# Nanobody variants against collagen triple helix repeat-containing protein 1

A tryptophan on a loop marks this site on collagen triple helix repeat-containing protein 1. It shares the surface with a histidine, a phenylalanine and an arginine on strands, and with a cluster of aspartates. Every structure and binding outcome described here was predicted by computation, and none was measured in an assay.

Target sequence: MEAHLLVLFTVAYLQAVEPSQKTCLSDGIPGIPGTPGIPGPHGRDGVKGERGEQGPKGEAGIAATWKQCVWSKSDDRDYGLIKDCIFQKTKKDSSLRVFYSGALRIFQCTTCCKRWYFTFNGAECSGPMPIDGLIYMHRASNLEPLRVRHIEGYCENIPQGTVRVGINVGDCSGYGNADAHSGWNSVSRIVIEEVSAPQK

Starting nanobody: EVQLVESGGGLVQPGGSLTLSCAASGFTFSIRSYAWYRQAPGKKRELVAGVKSDGSTFYMDSVKGRFTISRDNAKNSVYLQMNSLRAEDTAVYYCAARETYIPFYGYWGQGTLVTVSS

A model of the two together, with the target as the first chain:
């Protein structure tokens, strides 16, 4: 009836339909090289050459230790890979810290449960255990709280090289399907950081 | 113009069966998700069953095992097979549709009445 209602509805749909980007905006760059400031005996009004080592200038550039993949297109699937983020793991014995942040919901159901989980080259983490999160709904409601959720963990024993890190949706153990949705009218992201091996 | 037209409602005895149909037009049928809702007198409208564009389905607990939702992309139609009907299934049944990127149903039919009584 009111033009305001129609306009709001249209704007919301337009924002959801056409995301401007579907992958991470930037690739990491090689680390910065080098040692600076030479000398030894010289330049020694002493003051500057001795004051601080210059940053390492001649060394290879600062190695990129993390990557972010962002997208704004929502996803309606109940099963399988929603989005991946390709990471170049530079060390054999390092771990990957990963997190997903985005809006998640399950739709108006009773005693239903959906699970979002990370995969690494198609398999869930086994070092030491899966990285996942769930939404469980005990009673149906007319409310559909699409809320921001965070799923984070560290995965050990991932081979060096190219790693396809995926965020996926499926059922909780012992539950059937429910209507899942992610990312409406907001930005979703996967962040991946290469970190040292954990304490033993 | 988008239209969802329900049919197949009527009077049925407890334990009986009905098939509801929803004919969709005015948009690309195959890429959308559909649901049946119902509203009994004095009650809030409630989800009954849904089918997504990838064919996956979901049901409210009280109808699982009795109702089956299906879609036919060639006929641009959604169906609700209702078996073992009970008095509490009496309601106006609505067909609803949404785009896969939208988390709520924005298109609705006019409804078809189902009455379960002896």
């Amino acid at each position: 009836m009111e033009a305001h209602l129609l306009v709001l509805f249209t704007v919301a749909y337009l924002q959801a339909v056409e995301p401007s980007q579907k992958t991470c905006l930037s690739d990491g760059i090689p680390g910065i090289p080098g040692t600076p400031g030479i000398p030894g005996p010289h330049g020694r009004d002493g003051v500057k050459g001795e004051r601080g080592e210059q940053g390492p200038k001649g060394e290879a550039g600062i190695a990129a230790t993390w990557k972010q993949c962002v997208w704004s297109k929502s996803d309606d699937r109940d099963y399988g890979l929603i989005k991946d983020c390709i990471f170049q793991k530079t060390k054999k014995d390092s771990s990957l810290r990963v997190f997903y942040s985005g809006a998640l919901r399950i739709f108006q159901c009773t005693t239903c449960c959906k699970r979002w989980y990370f995969t690494f080259n198609g398999a869930e983490c086994s070092g030491p255990m899966p990285i996942d999160g769930l939404i469980y709904m005990h009673r149906a409601s007319n409310l559909e709280p699409l809320r921001v959720r965070h799923i984070e963990g560290y995965c050990e024993n991932i081979p060096q090289g190219t790693v396809r890190v995926g965020i996926n949706v499926g059922d909780c153990s012992g539950y059937g399907n429910a209507d899942a949705h992610s990312g409406w009218n907001s930005v979703s992201r996967i962040v991946i950081e290469e970190v040292s091996a954990p304490q033993k | 113009e988008v239209q969802l037209v329900e049919s197949g409602g009527g009077l049925v005895q407890p334990g009986g069966s009905l098939t509801l149909s929803c004919a969709a037009s005015g948009f690309t049928f195959s890429i959308r998700s559909y649901a049946w809702y119902r509203q009994a007198p004095g009650k809030k409208r409630e989800l009954v069953a849904g089918v997504k564009s990838d064919g996956s389905t979901f049901y409210m607990d009280s109808v699982k095992g009795r109702f089956t939702i299906s879609r036919d992309n060639a006929k641009n139609s959604v169906y609700l097979q209702m078996n073992s009907l009970r008095a509490e299934d009496t309601a106006v049944y609505y067909c609803a549709a949404r785009e896969t990127y939208i988390p709520f149903y924005g298109y609705w039919g006019q409804g078809t009445l189902v009455t379960v009584s002896s």

Numbering is sequential along each chain and follows no antibody scheme. In the starting model, the tryptophan, target W184, lay against P103 and F104 of the binder's CDR3. Binder K52 and R98 faced the acidic patch formed by target D76, D78 and D179, while binder L47 and Y105 rested on target F107. Each round was compared with the baseline, the best design up to that point.

## CDR3 at the acidic patch and the tryptophan

Round 1 introduced R98H/E99F into CDR3, and the variant ranked far lower than the start. Binder R98 had formed salt bridges with target D76 and D179, whereas E99 had no stable partner. Histidine is shorter and mostly uncharged, so it probably could not replace those bridges, but the variant could not be placed reliably on the target.

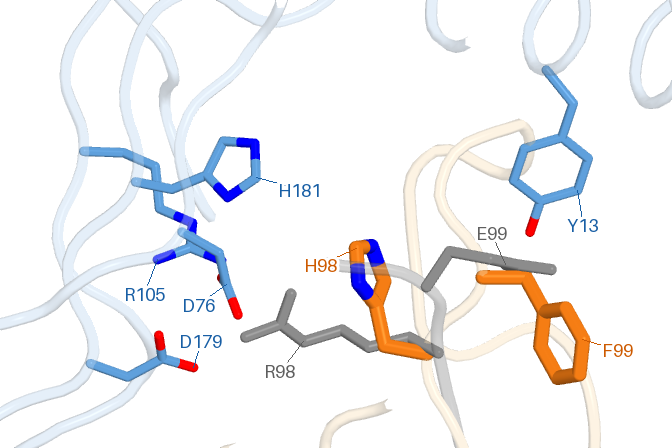
R98H/E99F overlaid on the baseline pose, with old side chains in gray, new ones in orange, and target residues including D76, R105 and D179 in blue. In every panel, a dashed line is a polar contact in that particular model; some don't hold up in repeat predictions, and the text doesn't count them.

In round 2, R98D/F104G was strongly disfavored by the calculation. It put a negative charge where the binder had faced two target aspartates and removed the ring that had covered target W184. Either change could explain why no dependable pose emerged.

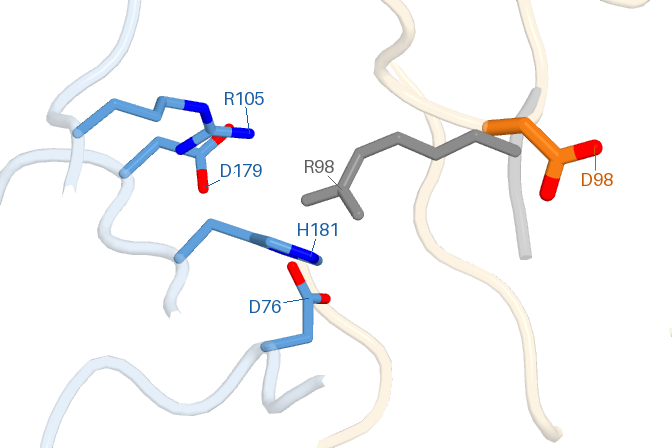
R98D overlaid on the baseline pose, with target D76, R105, D179 and H181.

I102N/P103Q, in round 3, was less likely to bind, by the model. Binder I102 had only grazed target H181 and W184, but P103 had packed against both and made a backbone hydrogen bond to target R105. Flexible polar side chains may suit these rings poorly, although the new geometry was uncertain.

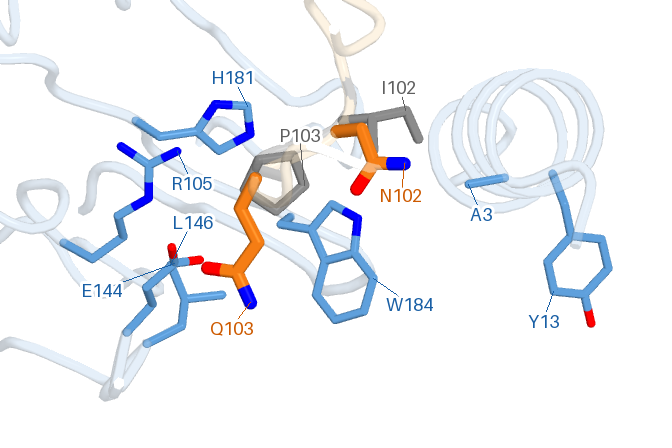
I102N/P103Q with target R105, E144, L146, H181 and W184.

Round 4 tested R98Y/E99K, which was predicted to be strongly deleterious. Tyrosine could not reproduce the arginine's salt bridges to target D76 and D179. A positive charge one position along the loop apparently did not compensate, and the model settled on no clear binding mode.

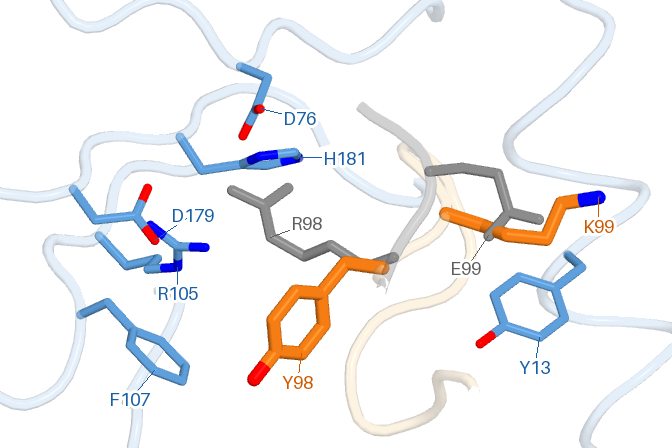
R98Y/E99K overlaid on the baseline pose, with target D76, R105, F107 and D179.

The single mutation F104M ranked lower in round 5. Methionine kept the position hydrophobic but gave up the flat ring that had lain on target W184. That suggested a need for aromatic shape, though there was no trustworthy pose to check it against.

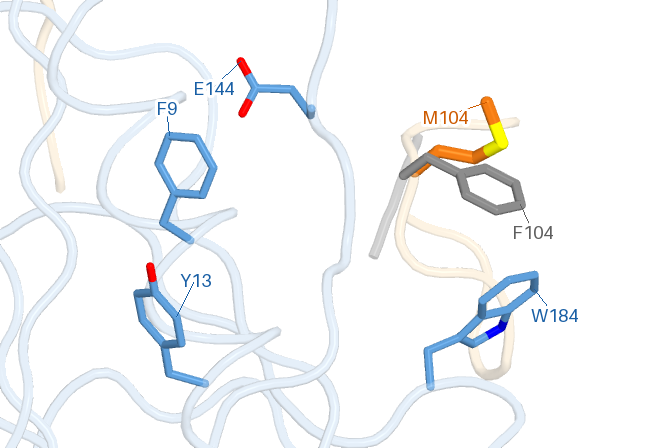
F104M with target F9, Y13, E144 and W184.

## CDR2 and CDR3 side by side

Round 6 combined T57L/R98Y, and the calculation heavily disfavored the pair. Binder T57 in CDR2 had merely brushed target N177, so the lost salt bridges of R98 were the likelier cause. The variant had no reliable placement, and the two effects could not be separated.

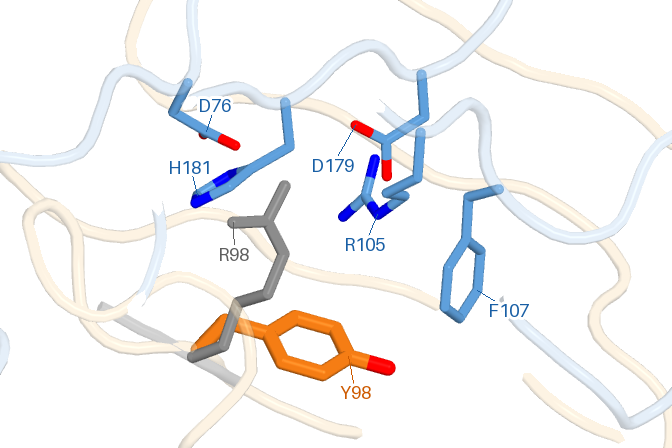
R98Y overlaid on the baseline pose, with target D76, R105, D179 and H181.

With F58R/P103M in round 7, the nanobody was much less likely to bind, by the model. Binder F58 had lain across target A178 and D179, and P103 against target H181 and W184. An arginine near an aspartate might look attractive, but the pair altered two packing surfaces and removed proline's restraint on CDR3. No convincing complex formed.

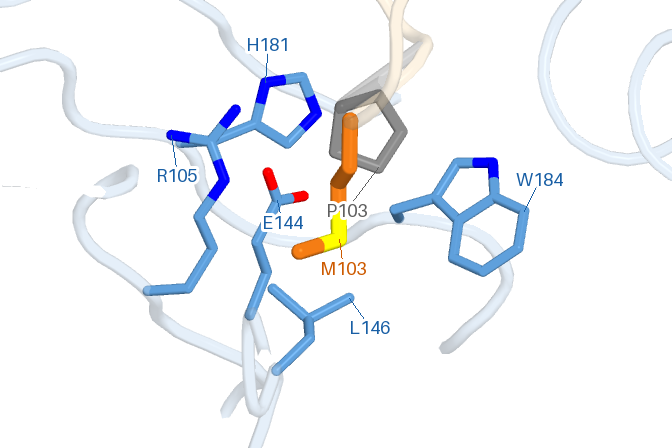
P103M overlaid on the baseline pose, with target R105, L146, H181 and W184.

Round 8 introduced S56G/Y101W, which ranked higher and became the baseline. Glycine gave up the faint contacts of binder S56 with target D78 and N177, while W101 kept the backbone hydrogen bond to target S74. The pose shifted, bringing binder D54 near the like charge of target D78. These contacts did not explain the gain, and neither mutation could be credited alone.

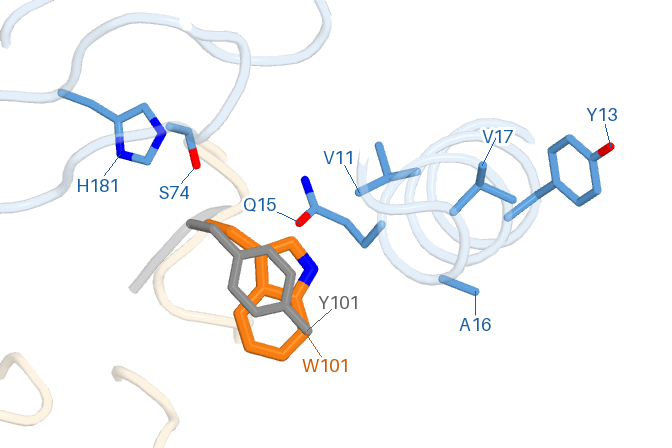
Y101W with target V11, Y13, Q15, S74 and H181.

G106L, in round 9, was predicted to be deleterious. Neither residue at this CDR3 position held a steady contact, so the effect was presumably indirect. As the binder moved, its Y37 gained a hydrogen bond to target Q108 and its D54 drew away from target D78. However, binder F58 came off target Q108, and binder R45 lost a backbone hydrogen bond to target N142.

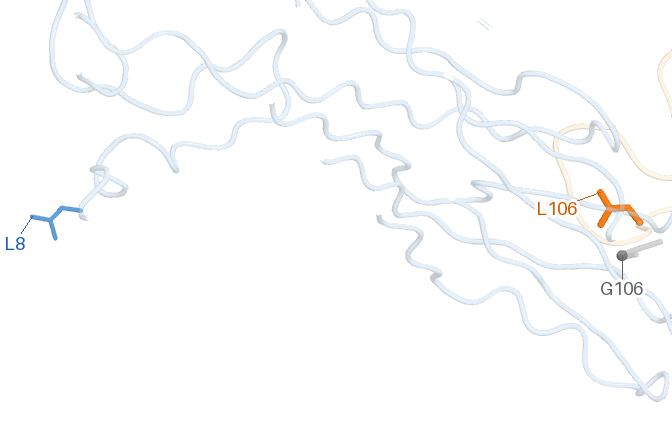
G106L with target L8.

Round 10 made the CDR2 mutation K52I, and the design ranked far lower. The lysine had formed salt bridges with target D76, D78 and D179 and a hydrogen bond to the backbone of D76. Isoleucine can do neither, and the variant found no well-defined pose. As a lone mutation, it was good evidence that the model favored a long, positive side chain here.

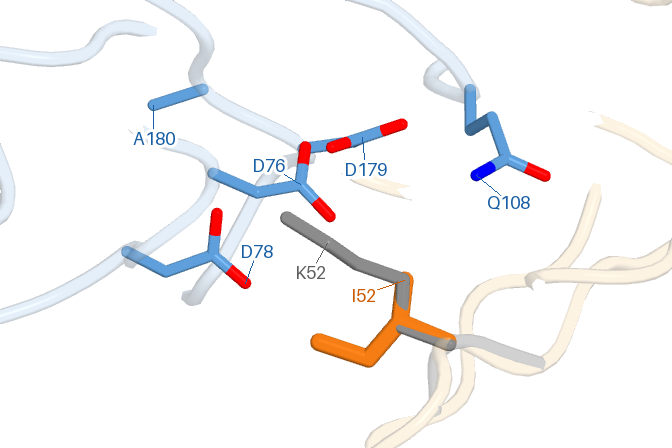
K52I overlaid on the baseline pose, with target D76, D78, D179 and A180.

## The middle of CDR3 and its flanks

The calculation strongly disfavored P103A in round 11. Proline had fitted against target H181 and W184 while its backbone bonded to target R105. Alanine can in principle make the same bond, so the loss more likely reflected the ring's packing or its hold on the loop's shape. The variant's own placement was unresolved.

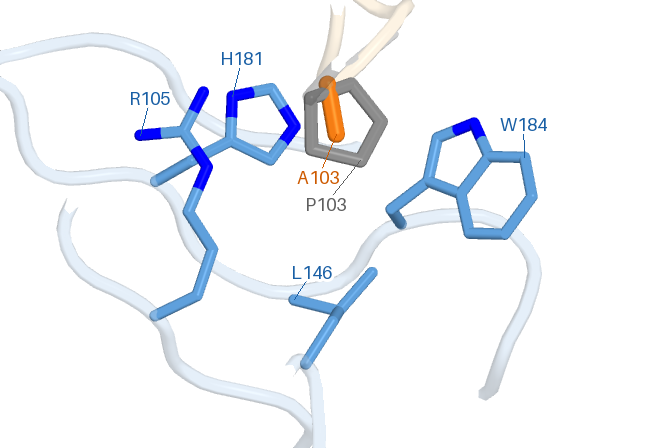
P103A with target R105, L146, H181 and W184.

In round 12, W101G was predicted to be beneficial and was carried forward. The backbone at binder position 101 now hydrogen-bonded to target D76 as well as S74, perhaps helped by glycine's conformational freedom. The accompanying shift cost binder K52 and R98 their salt bridges to target D76, and binder R45 its bond to target N142. Those interactions were evidently expendable in this pose, while the bridges to target D179 persisted.

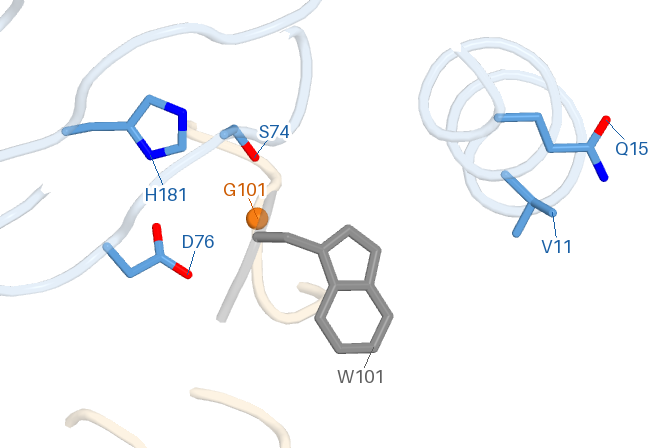
W101G with target S74, D76 and H181.

Round 13 tested I102S/G106Q, which ranked far below the new baseline. Binder S102 only skimmed the target, as isoleucine had, and Q106 found no steady partner. The pose nevertheless moved: binder F58 left target Q108 and N177, and binder M60 also left Q108. New hydrogen bonds, from binder Y37 to target Q108 and from binder K52 to the backbone of target A180, apparently did not make up for that packing.

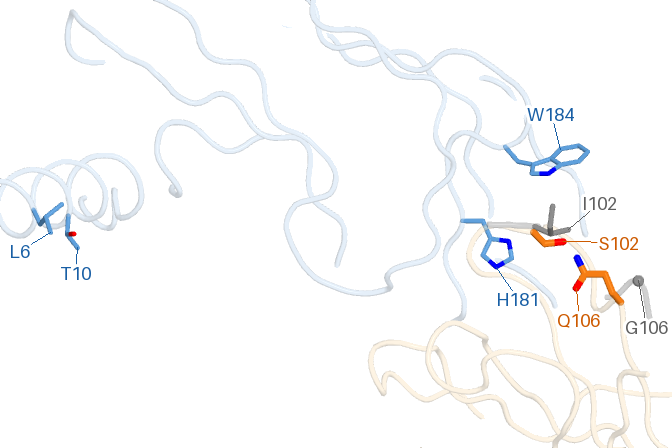
I102S/G106Q with target L6, T10, H181 and W184.

G101F, in round 14, left the nanobody much less likely to bind, by the model. Glycine's backbone had bonded to target S74 and D76, and with phenylalanine no pose could be trusted. The ring may have disturbed that arrangement, but bulk alone was an incomplete explanation, since tyrosine and tryptophan had both been accommodated here.

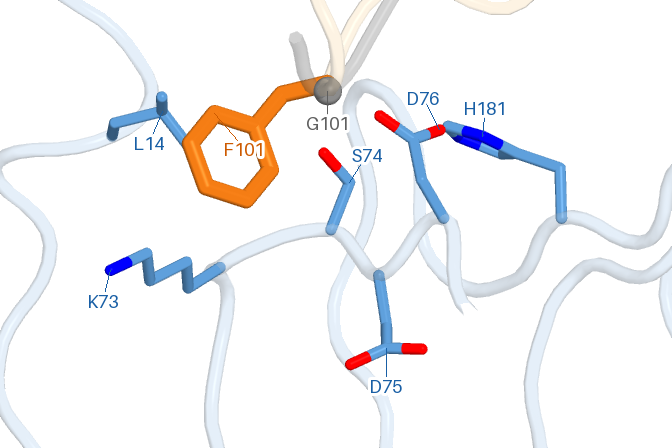
G101F overlaid on the baseline pose, with target K73, S74, D75 and D76.

Round 15 paired R98H/Y105T, a combination predicted to be severely deleterious. In the baseline, binder R98 bridged to target D179, and binder Y105 lay on target F107 and Q108, hydrogen-bonding to the latter. The shorter replacements probably weakened both regions, though the complex was too uncertain to show how.

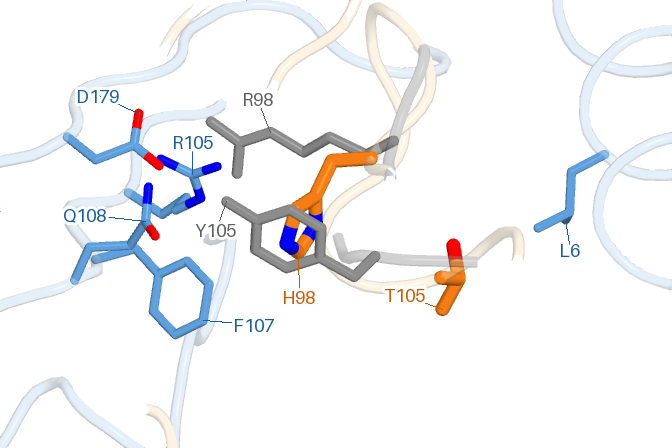
R98H/Y105T overlaid on the baseline pose, with target R105, F107, Q108 and D179.

## The rim of the acidic patch

In round 16, S53D/E99R was strongly disfavored by the calculation. Binder position 53 had no lasting target contact before or after, and position 99 only grazed target D76 with either charge. The contacts offered no explanation, although an aspartate beside binder K52 might have blunted its attraction to the acidic patch.

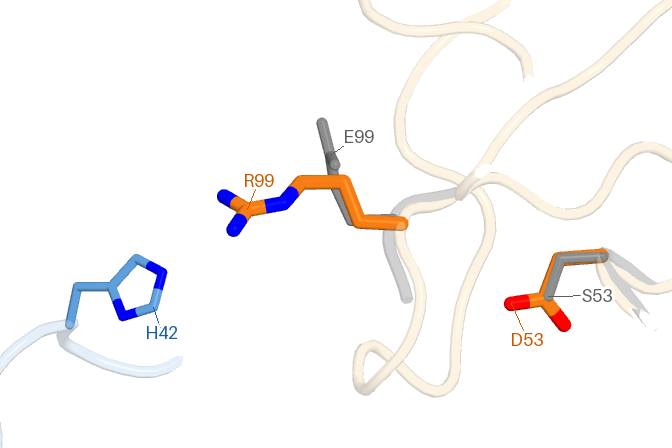
S53D/E99R with target H42, the previous binder overlaid on the new pose.

G101Y/G106Q was predicted to be neutral in round 17, so the baseline stayed. Binder Y101 packed against target P19 and made backbone hydrogen bonds to target S74 and H181, losing the one to D76. In the shifted pose, binder K52 and R98 regained their salt bridges to target D76, which may have balanced the exchange. The tolerance of Q106 here cast suspicion on I102S in round 13, without isolating it.

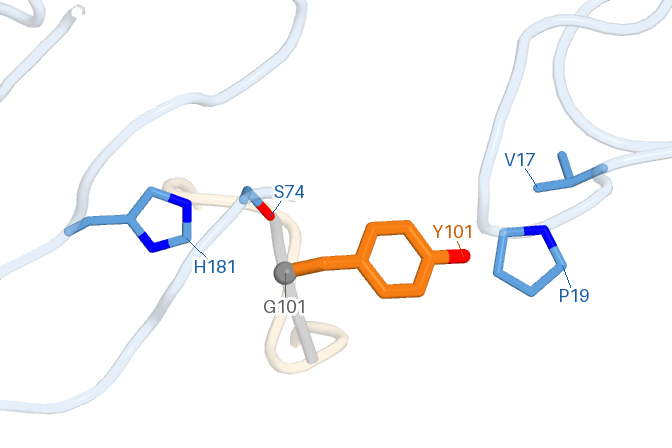
G101Y with target V17, P19, S74 and H181, the previous binder overlaid on the new pose.

Round 18 introduced G56S/T100R, which was favored by the calculation and became the baseline. The restored S56 made no stable contact, and R100, like the threonine before it, only brushed target D76. Binder R45 recovered its backbone bond to target N142, binder M60 moved from target Q108 to T110, and binder D54 no longer sat close to target D78. Extra positive charge near the aspartates and less repulsion may both have helped, but the two mutations were not tested apart.

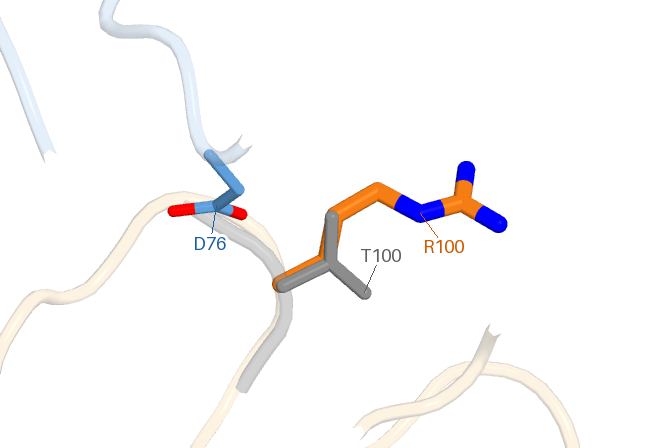
T100R with target D76, the previous binder overlaid on the new pose.

## The interface as a whole

The best design was the round 18 variant, which ranked far higher than the start and had a confidently predicted interface. With position 56 back to serine, it differed from the start only by T100R/Y101G.

Its sequence: EVQLVESGGGLVQPGGSLTLSCAASGFTFSIRSYAWYRQAPGKKRELVAGVKSDGSTFYMDSVKGRFTISRDNAKNSVYLQMNSLRAEDTAVYYCAARERGIPFYGYWGQGTLVTVSS

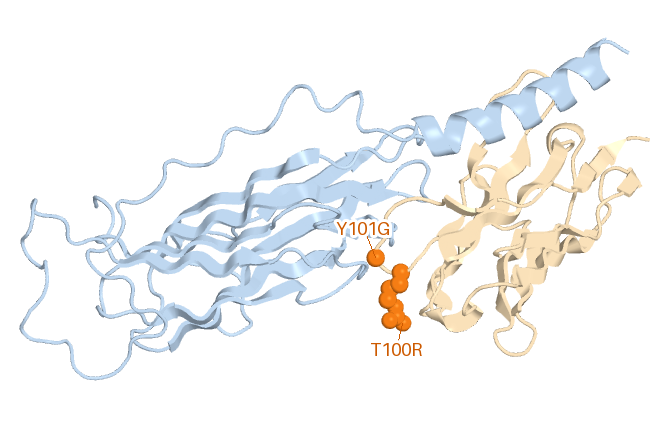
The final complex, with the target in pale blue, the binder in pale orange, and the side chains that differ from the start as orange spheres.

The predictions favored a binder that met the acidic patch with long, positive side chains: K52 for target D78, D179 and the backbone of D76, and R98 for target D179. The case for K52 came from a single mutation. R98 was only replaced alongside other residues, but every such variant ranked far lower, even though this arginine sat near the like charge of target R105.

On the aromatic side, the model preferred rings: binder P103 against target H181 and W184, binder F104 on W184, and binder Y105 on target F107 and Q108. Binder F58 covered target Q108 and N177 to D179, although neither it nor Y105 was tested alone. Framework residues R45, L47, M60 and D61, never mutated, extended the interface across target F107 to T110 and N142.

Binder position 101 bonded through its backbone, and glycine was favored there over tryptophan or phenylalanine, while tyrosine paired with Q106 did about as well. Arginine at 100 was favored in company with serine at 56. The predictions argued against removing positive charge at 52 or 98, replacing the rings at 103 or 104, or putting leucine at 106. They also called for caution with polar residues at 102, and with any assumption that a position with little target contact is free to change.